The target is a HEAT repeat domain-containing protein from a Cloacimonadota bacterium.

Target sequence: MKKDIKEEFIHLSLRYIDGIKNGPLSRSNAACKKLRQICKVKCESDDKGHKFFSELIAHDEPAVRLWAATFLYLSDPIAATAEFQALEKLRVSHVSAFAFGSLLDIKNGNYKIIFD

Starting nanobody, numbered sequentially like the target: QVQLQESGGGLVQAGGSLRLSCAASGRTSSTYIMGWFRQAPGKEREFVAAVELENGDTYNADSVKGRFTISRDNAKNTVSLQMNSLKPEDTAVYYCAARSPSGRPGEFYDYWGQGTQVTVSS

The two are predicted to dock like this:
Amino acid sequence: MKKDIKEEFIHLSLRYIDGIKNGPLSRSNAACKKLRQICKVKCESDDKGHKFFSELIAHDEPAVRLWAATFLYLSDPIAATAEFQALEKLRVSHVSAFAFGSLLDIKNGNYKIIFD
Amino acid sequence: QVQLQESGGGLVQAGGSLRLSCAASGRTSSTYIMGWFRQAPGKEREFVAAVELENGDTYNADSVKGRFTISRDNAKNTVSLQMNSLKPEDTAVYYCAARSPSGRPGEFYDYWGQGTQVTVSS
Repeated sequence: MKKDIKEEFIHLSLRYIDGIKNGPLSRSNAACKKLRQICKVKCESDDKGHKFFSELIAHDEPAVRLWAATFLYLSDPIAATAEFQALEKLRVSHVSAFAFGSLLDIKNGNYKIIFD
Repeated sequence: QVQLQESGGGLVQAGGSLRLSCAASGRTSSTYIMGWFRQAPGKEREFVAAVELENGDTYNADSVKGRFTISRDNAKNTVSLQMNSLKPEDTAVYYCAARSPSGRPGEFYDYWGQGTQVTVSS
């Protein structure tokens, strides 16, 4: 059975936060690497992942919206920035801090998407 | 590029208090979150508390809420953890951790200290 890449993205986003909060941190590191691999594929497509990540920024889970916004920035920086601002205001442990860090990078002209 | 040094650990009786400090040095101007993790023998490293350095917002693990308070002194590049009402279950090596911008792959926290031992006797 072919795995749905959208469902995989959702699972990895949740696994990333779980590893930070509940351990092991290696789980979060592995999830991050796989998320960046999905981003590489989608961001190299014709729309730079715009449709894929725009659908995911509507997801119920803040961790999913965080990663979707992170990668949406390449194709829609305005929408990605708005989502980081919303996530920052939620005060969800580590998700909101990640969003704040992304906003700081954007403000300082240092925001980069890293594919590995 | 950023070095973290913990201090303030030691032996304390249950119900007592300790204050841990973490001094950051090196290229600290872009560090935006610092926090504390702990690791008891045979267990995985777990989150304790964190503070966002620009706005002062704090986050605590449920197990320490109401007992531990994280704070930052921006002028000294120091983060402190006030630990009150200590329990034997709080016995662990406590690690300071920091995150800088620039989208480093892998771990959320890029920099770690060497740790300081906290032992709470019953």

All complexes described here were modeled, and every binding outcome is a prediction drawn from them rather than a measurement.

The first step made two substitutions in the starting binder, the initial reference: Y32I in CDR1 and G103P in CDR3. Tyr32 had rested against the target's Ala97, Phe100 and Gly101, while Gly103 grazed target Asp105 and Ile114. The pair ranked far worse, and the variant could not be placed reliably. Losing the broad aromatic ring or stiffening the loop could each have been responsible.

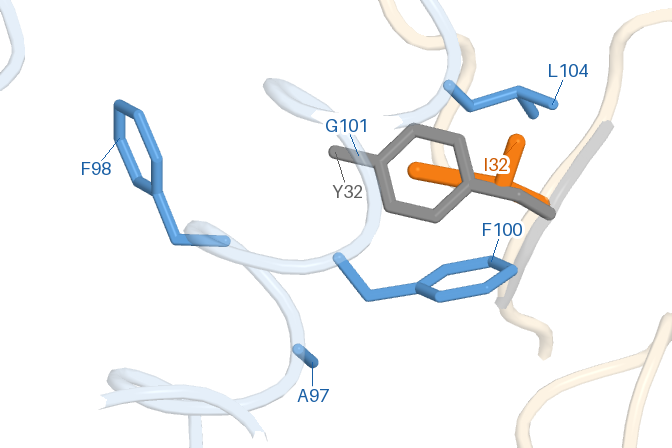
Y32I overlaid on the reference pose near Ala97, Phe100 and Gly101, with the old side chain gray, the new one orange and target residues blue. Throughout, dashed lines are the polar contacts of just the one model drawn; some don't hold up in repeat predictions, and the text doesn't count them.

E52D shortened a CDR2 side chain that had lain against the target's Ala97. Predicted affinity fell, and no dependable pose emerged. Aspartate keeps the charge with one less methylene, so the reach of glutamate probably mattered.

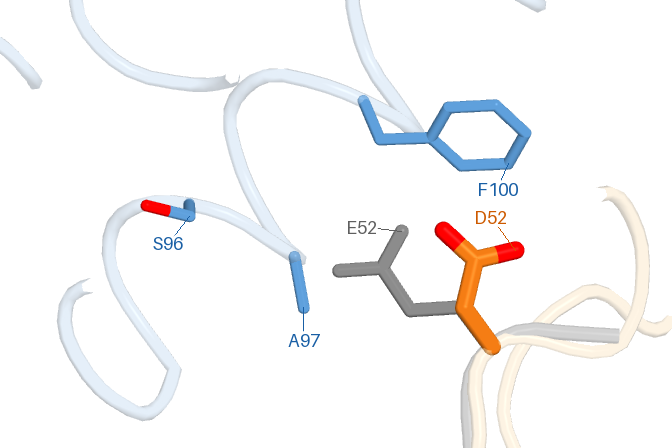
E52D overlaid on the reference pose near target Ser96, Ala97 and Phe100.

Next came G106D in CDR3, where the glycine had lightly touched the target's Tyr16 and Cys32. This design ranked worse, with an uncertain binding mode. A charged side chain may have been hard to accommodate where the loop ran close to the target's helices.

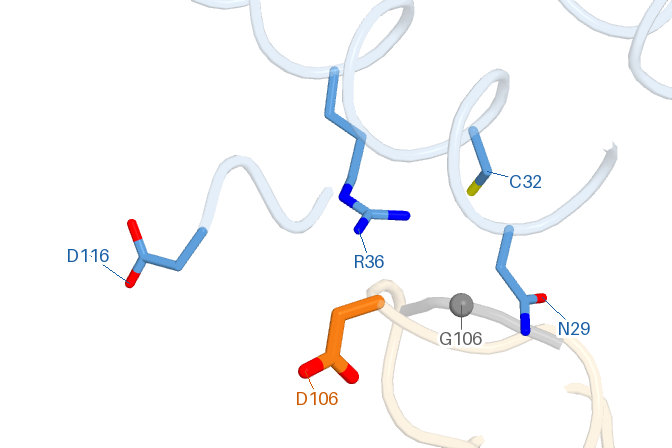
G106D near target Asn29, Cys32 and Arg36.

S102G removed the side chain of a CDR3 serine whose backbone had hydrogen-bonded to the target's Asp105. Predicted affinity rose, and this variant became the reference. Gly102 only brushed Asp105, so the contacts did not explain the gain; extra backbone freedom may have helped the loop settle.

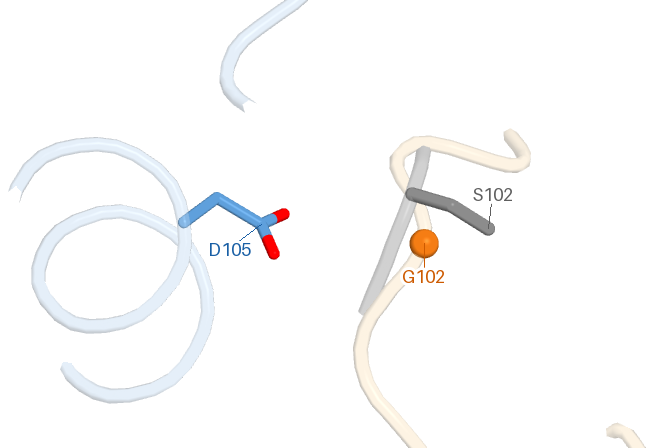
S102G beside target Asp105.

The following step combined Y59Q in CDR2 with G106A in CDR3. Tyr59 had leaned on the target's Ser93, and the backbone of Gly106 now hydrogen-bonded to target Tyr16. Predicted affinity fell sharply, leaving no trustworthy pose. The result fitted a need for glycine at 106, but losing the tyrosine ring could equally have caused it.

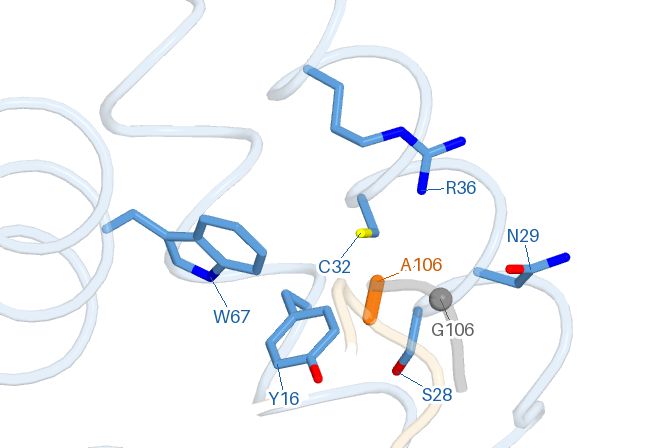
G106A overlaid on the reference pose near target Tyr16, Asn29 and Cys32.

G102A and Y109Q were made together in CDR3. Gly102 had been in slight contact with the target's Asp105, whereas Tyr109 both pressed against and hydrogen-bonded to target His94. The variant ranked far worse and lacked a reliable pose. Tyr109 had more contact to lose, making it the likelier cause, although neither substitution was tested alone.

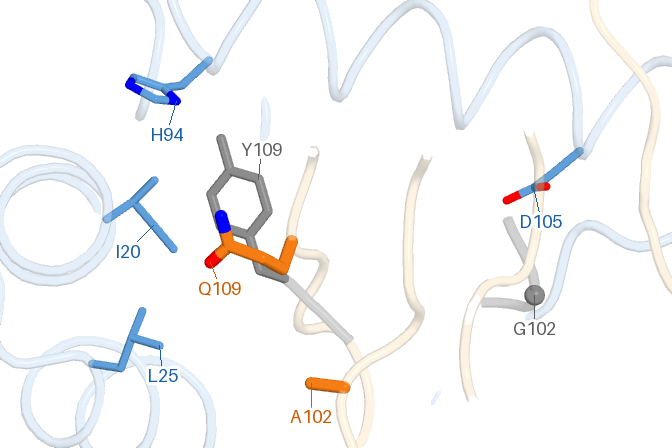
Y109Q and G102A with target Ile20, Leu25, His94 and Asp105.

E54H replaced a CDR2 glutamate lying against the target's Phe100. The design ranked better and was carried forward. His54 kept that partner, and a largely neutral aromatic ring plausibly suited the phenylalanine better than a carboxylate had.

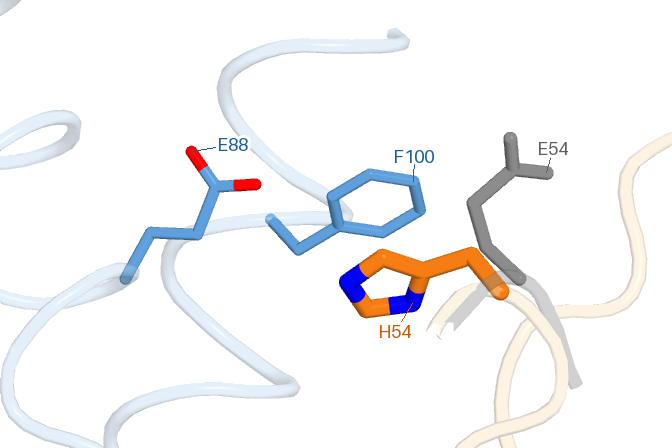
E54H near target Glu88 and Phe100.

F108I altered the CDR3 phenylalanine nestled among the target's Ile20, His94 and Phe98. Predicted affinity held level, so the reference stayed. Ile108 touched target Tyr16 and Ile20 but gave up His94 and Phe98. Elsewhere, binder Arg45 gained a backbone hydrogen bond with target Leu25, and binder Pro105 made a backbone hydrogen bond to target Arg36 and met Thr70. These gains may have offset the missing ring.

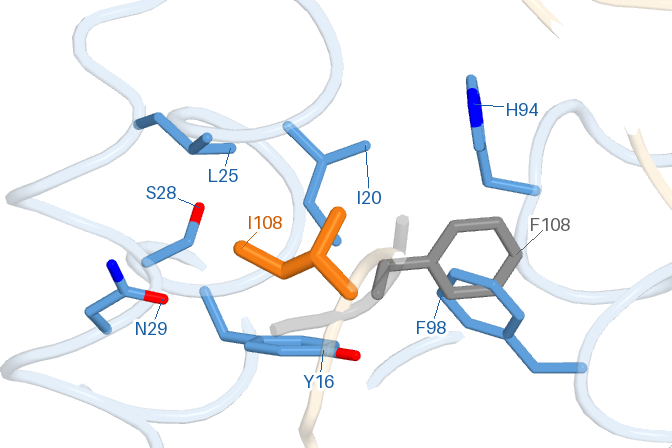
F108I among target Tyr16, Ile20, His94 and Phe98.

E107R reversed the charge of a CDR3 residue that had only skimmed the target's Asn29. A steep fall in predicted affinity followed, and the model found no convincing placement. So light a contact hardly explained this, though a long, positive side chain may have fitted poorly against a helix that also carries basic residues.

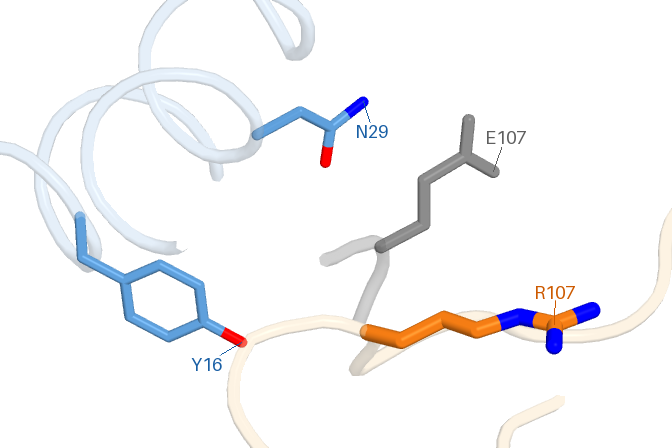
E107R overlaid on the reference pose near target Tyr16 and Asn29.

With P101L, the substitution fell on a CDR3 proline that had sat against the target's Leu104. The ranking was essentially unchanged, and leucine was not kept. It reached target Gly101 and Asp105 as well as Leu104, and the backbone hydrogen bonds from binder Arg45 and Pro105 appeared again. More contacts evidently did not guarantee a better prediction.

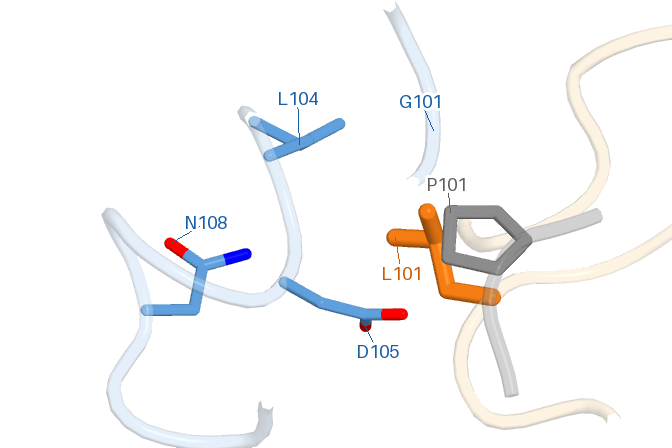
P101L near target Gly101, Leu104 and Asp105.

I33V trimmed a CDR1 residue in marginal contact with the target's His94 and Ala97. Predicted affinity rose, giving a new reference. Val33 retained only a faint touch on Ala97. No added contact accounted for the gain, but the smaller side chain may have let its neighbors sit more comfortably.

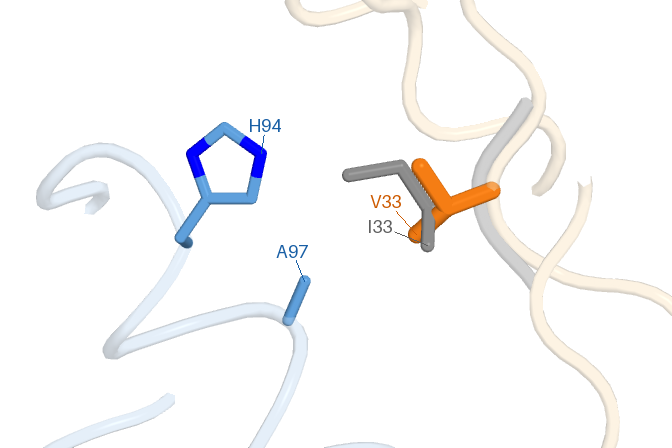
I33V beside target His94 and Ala97.

P101I revisited the CDR3 proline, which by now only grazed the target's Leu104 and Asp105. The variant ranked about the same and was set aside. Ile101 sat more firmly against Leu104, while binder Phe108 lost a contact with target Ala97, perhaps an even trade.

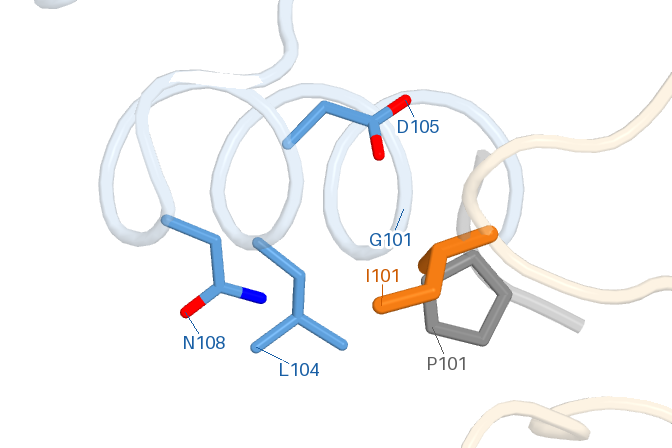
P101I near target Gly101, Leu104 and Asp105.

P101I was then paired with P105N, also in CDR3. Pro101 had the same light contacts, and Pro105 had rested on the target's Arg36. Predicted affinity rose greatly, and both substitutions entered the reference. Ile101 again met target Leu104. Asn105 lay against target Trp67, Thr70, Ile113 and Ile114 and hydrogen-bonded to the backbone of Ile114. Binder Arg104 also gained contact with target Lys112, and the backbone of binder Phe108 bonded to target Tyr16.

Because P101I alone had been neutral, the gain pointed to P105N, at least alongside Ile101. Removing proline's ring probably let the loop rearrange, while the amide could anchor it to exposed target backbone.

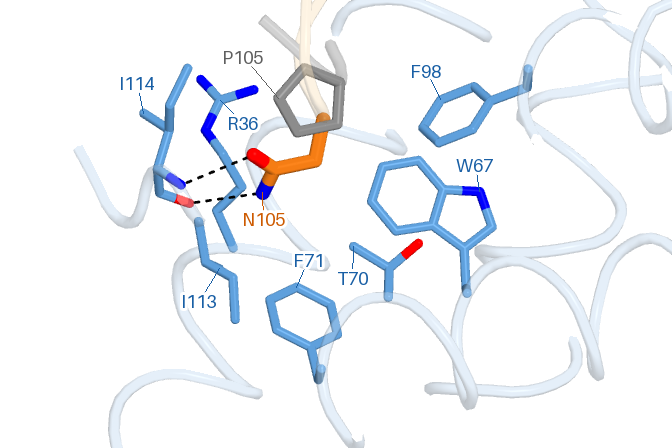
P105N among target Arg36, Trp67, Thr70, Ile113 and Ile114.

S100T and G103R changed two CDR3 residues that had no persistent contact with the target. The ranking scarcely moved, and neither was retained. The new side chains also stayed clear of the target, which probably explained the tolerance. Nearby, binder Gly102 gained a backbone hydrogen bond to target Asp105, and binder Arg104 formed a salt bridge with Asp105 and touched target Tyr111, without net benefit.

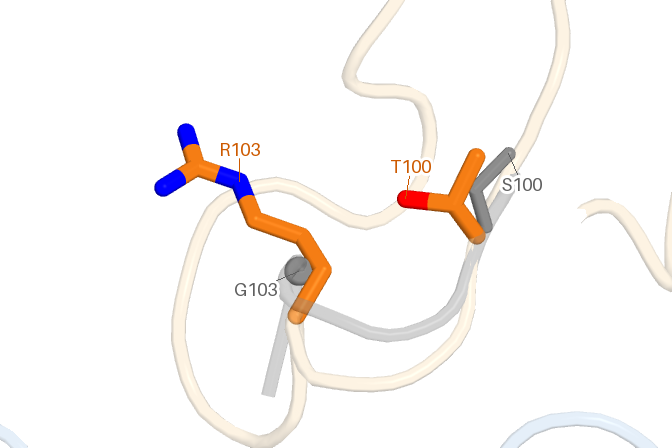
G103R and S100T, with no target residue near enough to draw.

G103R was next made alone, replacing the same unengaged glycine. Predicted affinity stayed level and the reference stood. Arg103 found no steady partner. Both new links to target Asp105 returned, while binder Asn105 lost target Thr70. The similar outcomes with and without S100T suggested that it, too, mattered little.

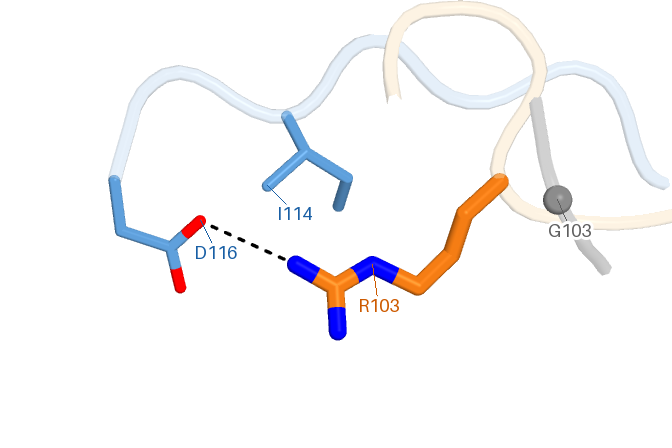
G103R with target Ile114 and Asp116.

R104H replaced a CDR3 arginine that had hydrogen-bonded to the target's Asn110 and lain along Lys112 and Ile114. It ranked neither better nor worse and was not adopted. His104 kept only Lys112, and binder Gly102 gained its backbone bond to target Asp105. The arginine's longer reach was apparently dispensable.

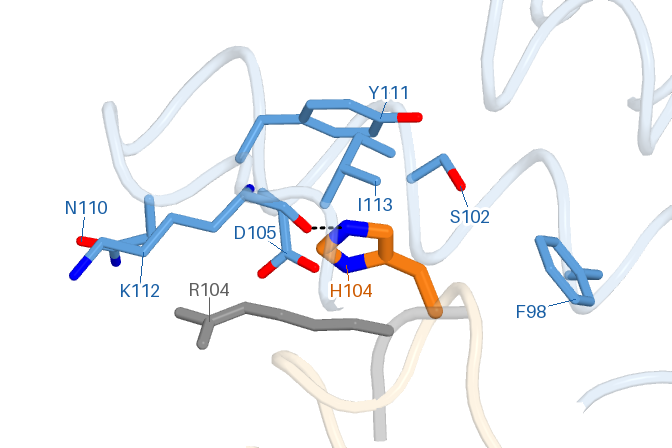
R104H near target Asp105, Asn110 and Lys112.

A50S added a hydroxyl to a CDR2 residue just within reach of the target's His94. There was no appreciable change in predicted affinity, so alanine remained. Ser50 touched His94 just as lightly, and binder Tyr59 gained a hydrogen bond to the backbone of target Arg91. Either small side chain seemed to fit.

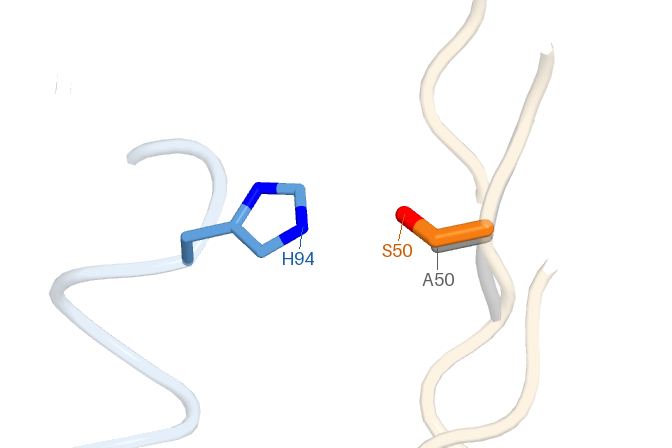
A50S beside target His94.

F108Y put a hydroxyl on the CDR3 ring that contacted the target's Ile20, His94 and Phe98, at a residue whose backbone bonded to target Tyr16. The design ranked worse. Tyr108 preserved those interactions, added packing against Tyr16 and hydrogen-bonded to the backbone of His94. Binder Tyr32 and Gly102 also gained contacts, with target Ala97 and Asp105 respectively. However, binder Arg104 lost target Lys112, and binder Asn105 lost target Thr70. The hydroxyl may have been costly to bury, or may have nudged the loop out of its best position.

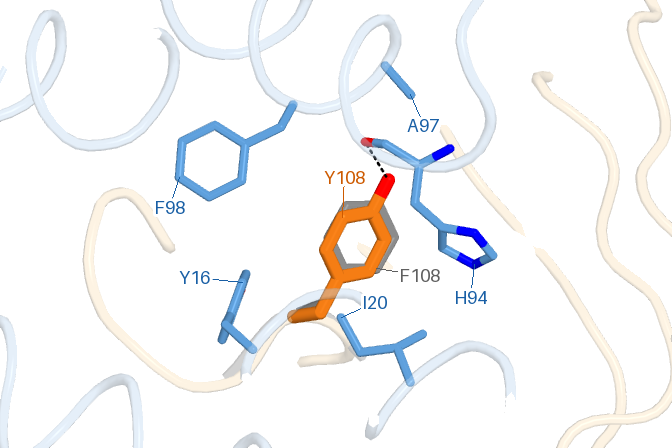
F108Y among target Tyr16, Ile20, His94 and Phe98.

Another step joined I101V to F108Y. Ile101 had rested on the target's Leu104, and Phe108 had the contacts just described. Predicted affinity fell, and the reference was retained. Val101 still met Leu104, and Tyr108 brought the same gains and losses as before, while binder Asn105 also touched target Arg36. Since F108Y alone had ranked worse, it was the probable cause, and valine did not rescue it.

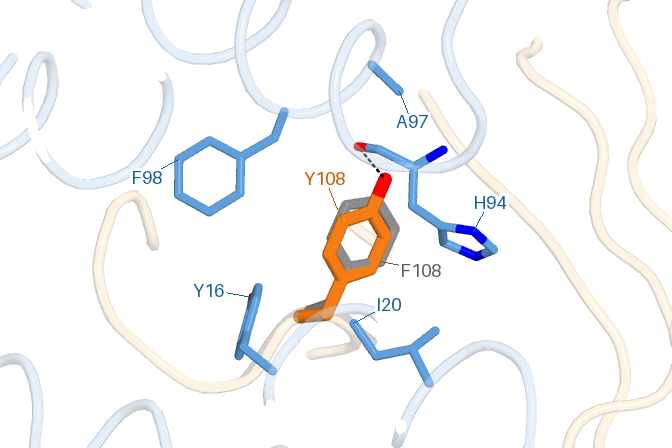
F108Y, from the variant also carrying I101V, near target Tyr16, Ile20, His94 and Phe98.

The best design overall carried I33V, E54H, P101I, S102G and P105N. It ranked far better than the start, with a confidently modeled interface.

Final sequence: QVQLQESGGGLVQAGGSLRLSCAASGRTSSTYVMGWFRQAPGKEREFVAAVELHNGDTYNADSVKGRFTISRDNAKNTVSLQMNSLKPEDTAVYYCAARSIGGRNGEFYDYWGQGTQVTVSS

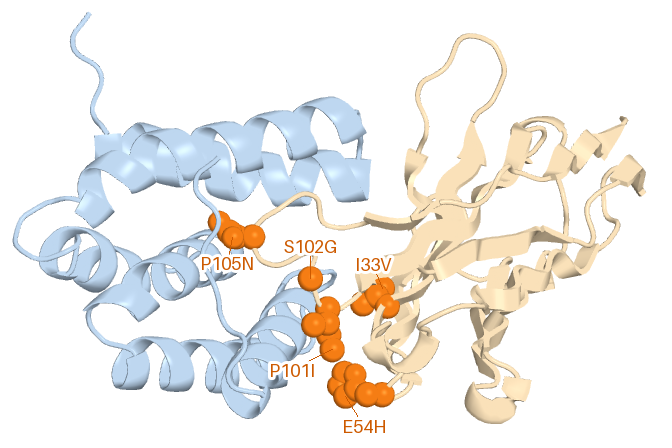
The final complex, with the target pale blue, the binder pale orange and side chains differing from the start as orange spheres.

Taken together, the predictions favored a binder whose CDR3 carried much of the interface. They preferred asparagine at 105, reaching the target's Trp67 and Thr70 and the backbone of Ile114. At 108, against target Ile20, they favored a nonpolar side chain, with phenylalanine and isoleucine comparable. Glycine suited 102 and 106, and glutamate suited 107. Position 101 accepted several nonpolar residues beside target Leu104, while 50, 100, 103 and 104 tolerated the alternatives tried.

Around the target's Ala97 and Phe100, the predictions favored the smaller valine at binder position 33, the full length of glutamate at 52 and a histidine ring at 54. Binder Tyr32, Tyr59 and Tyr109 appeared worth keeping, though each was replaced only as part of a pair. The salt bridge from binder Asp57 to target Arg91 went untested, as did the framework contacts of Phe37, Glu44, Phe47 and Trp112 with the target's Lys21, Pro24, Leu25 and His94.

The predictions disfavored aspartate at binder positions 52 and 106, arginine at 107 and tyrosine at 108, even though that tyrosine added a hydrogen bond.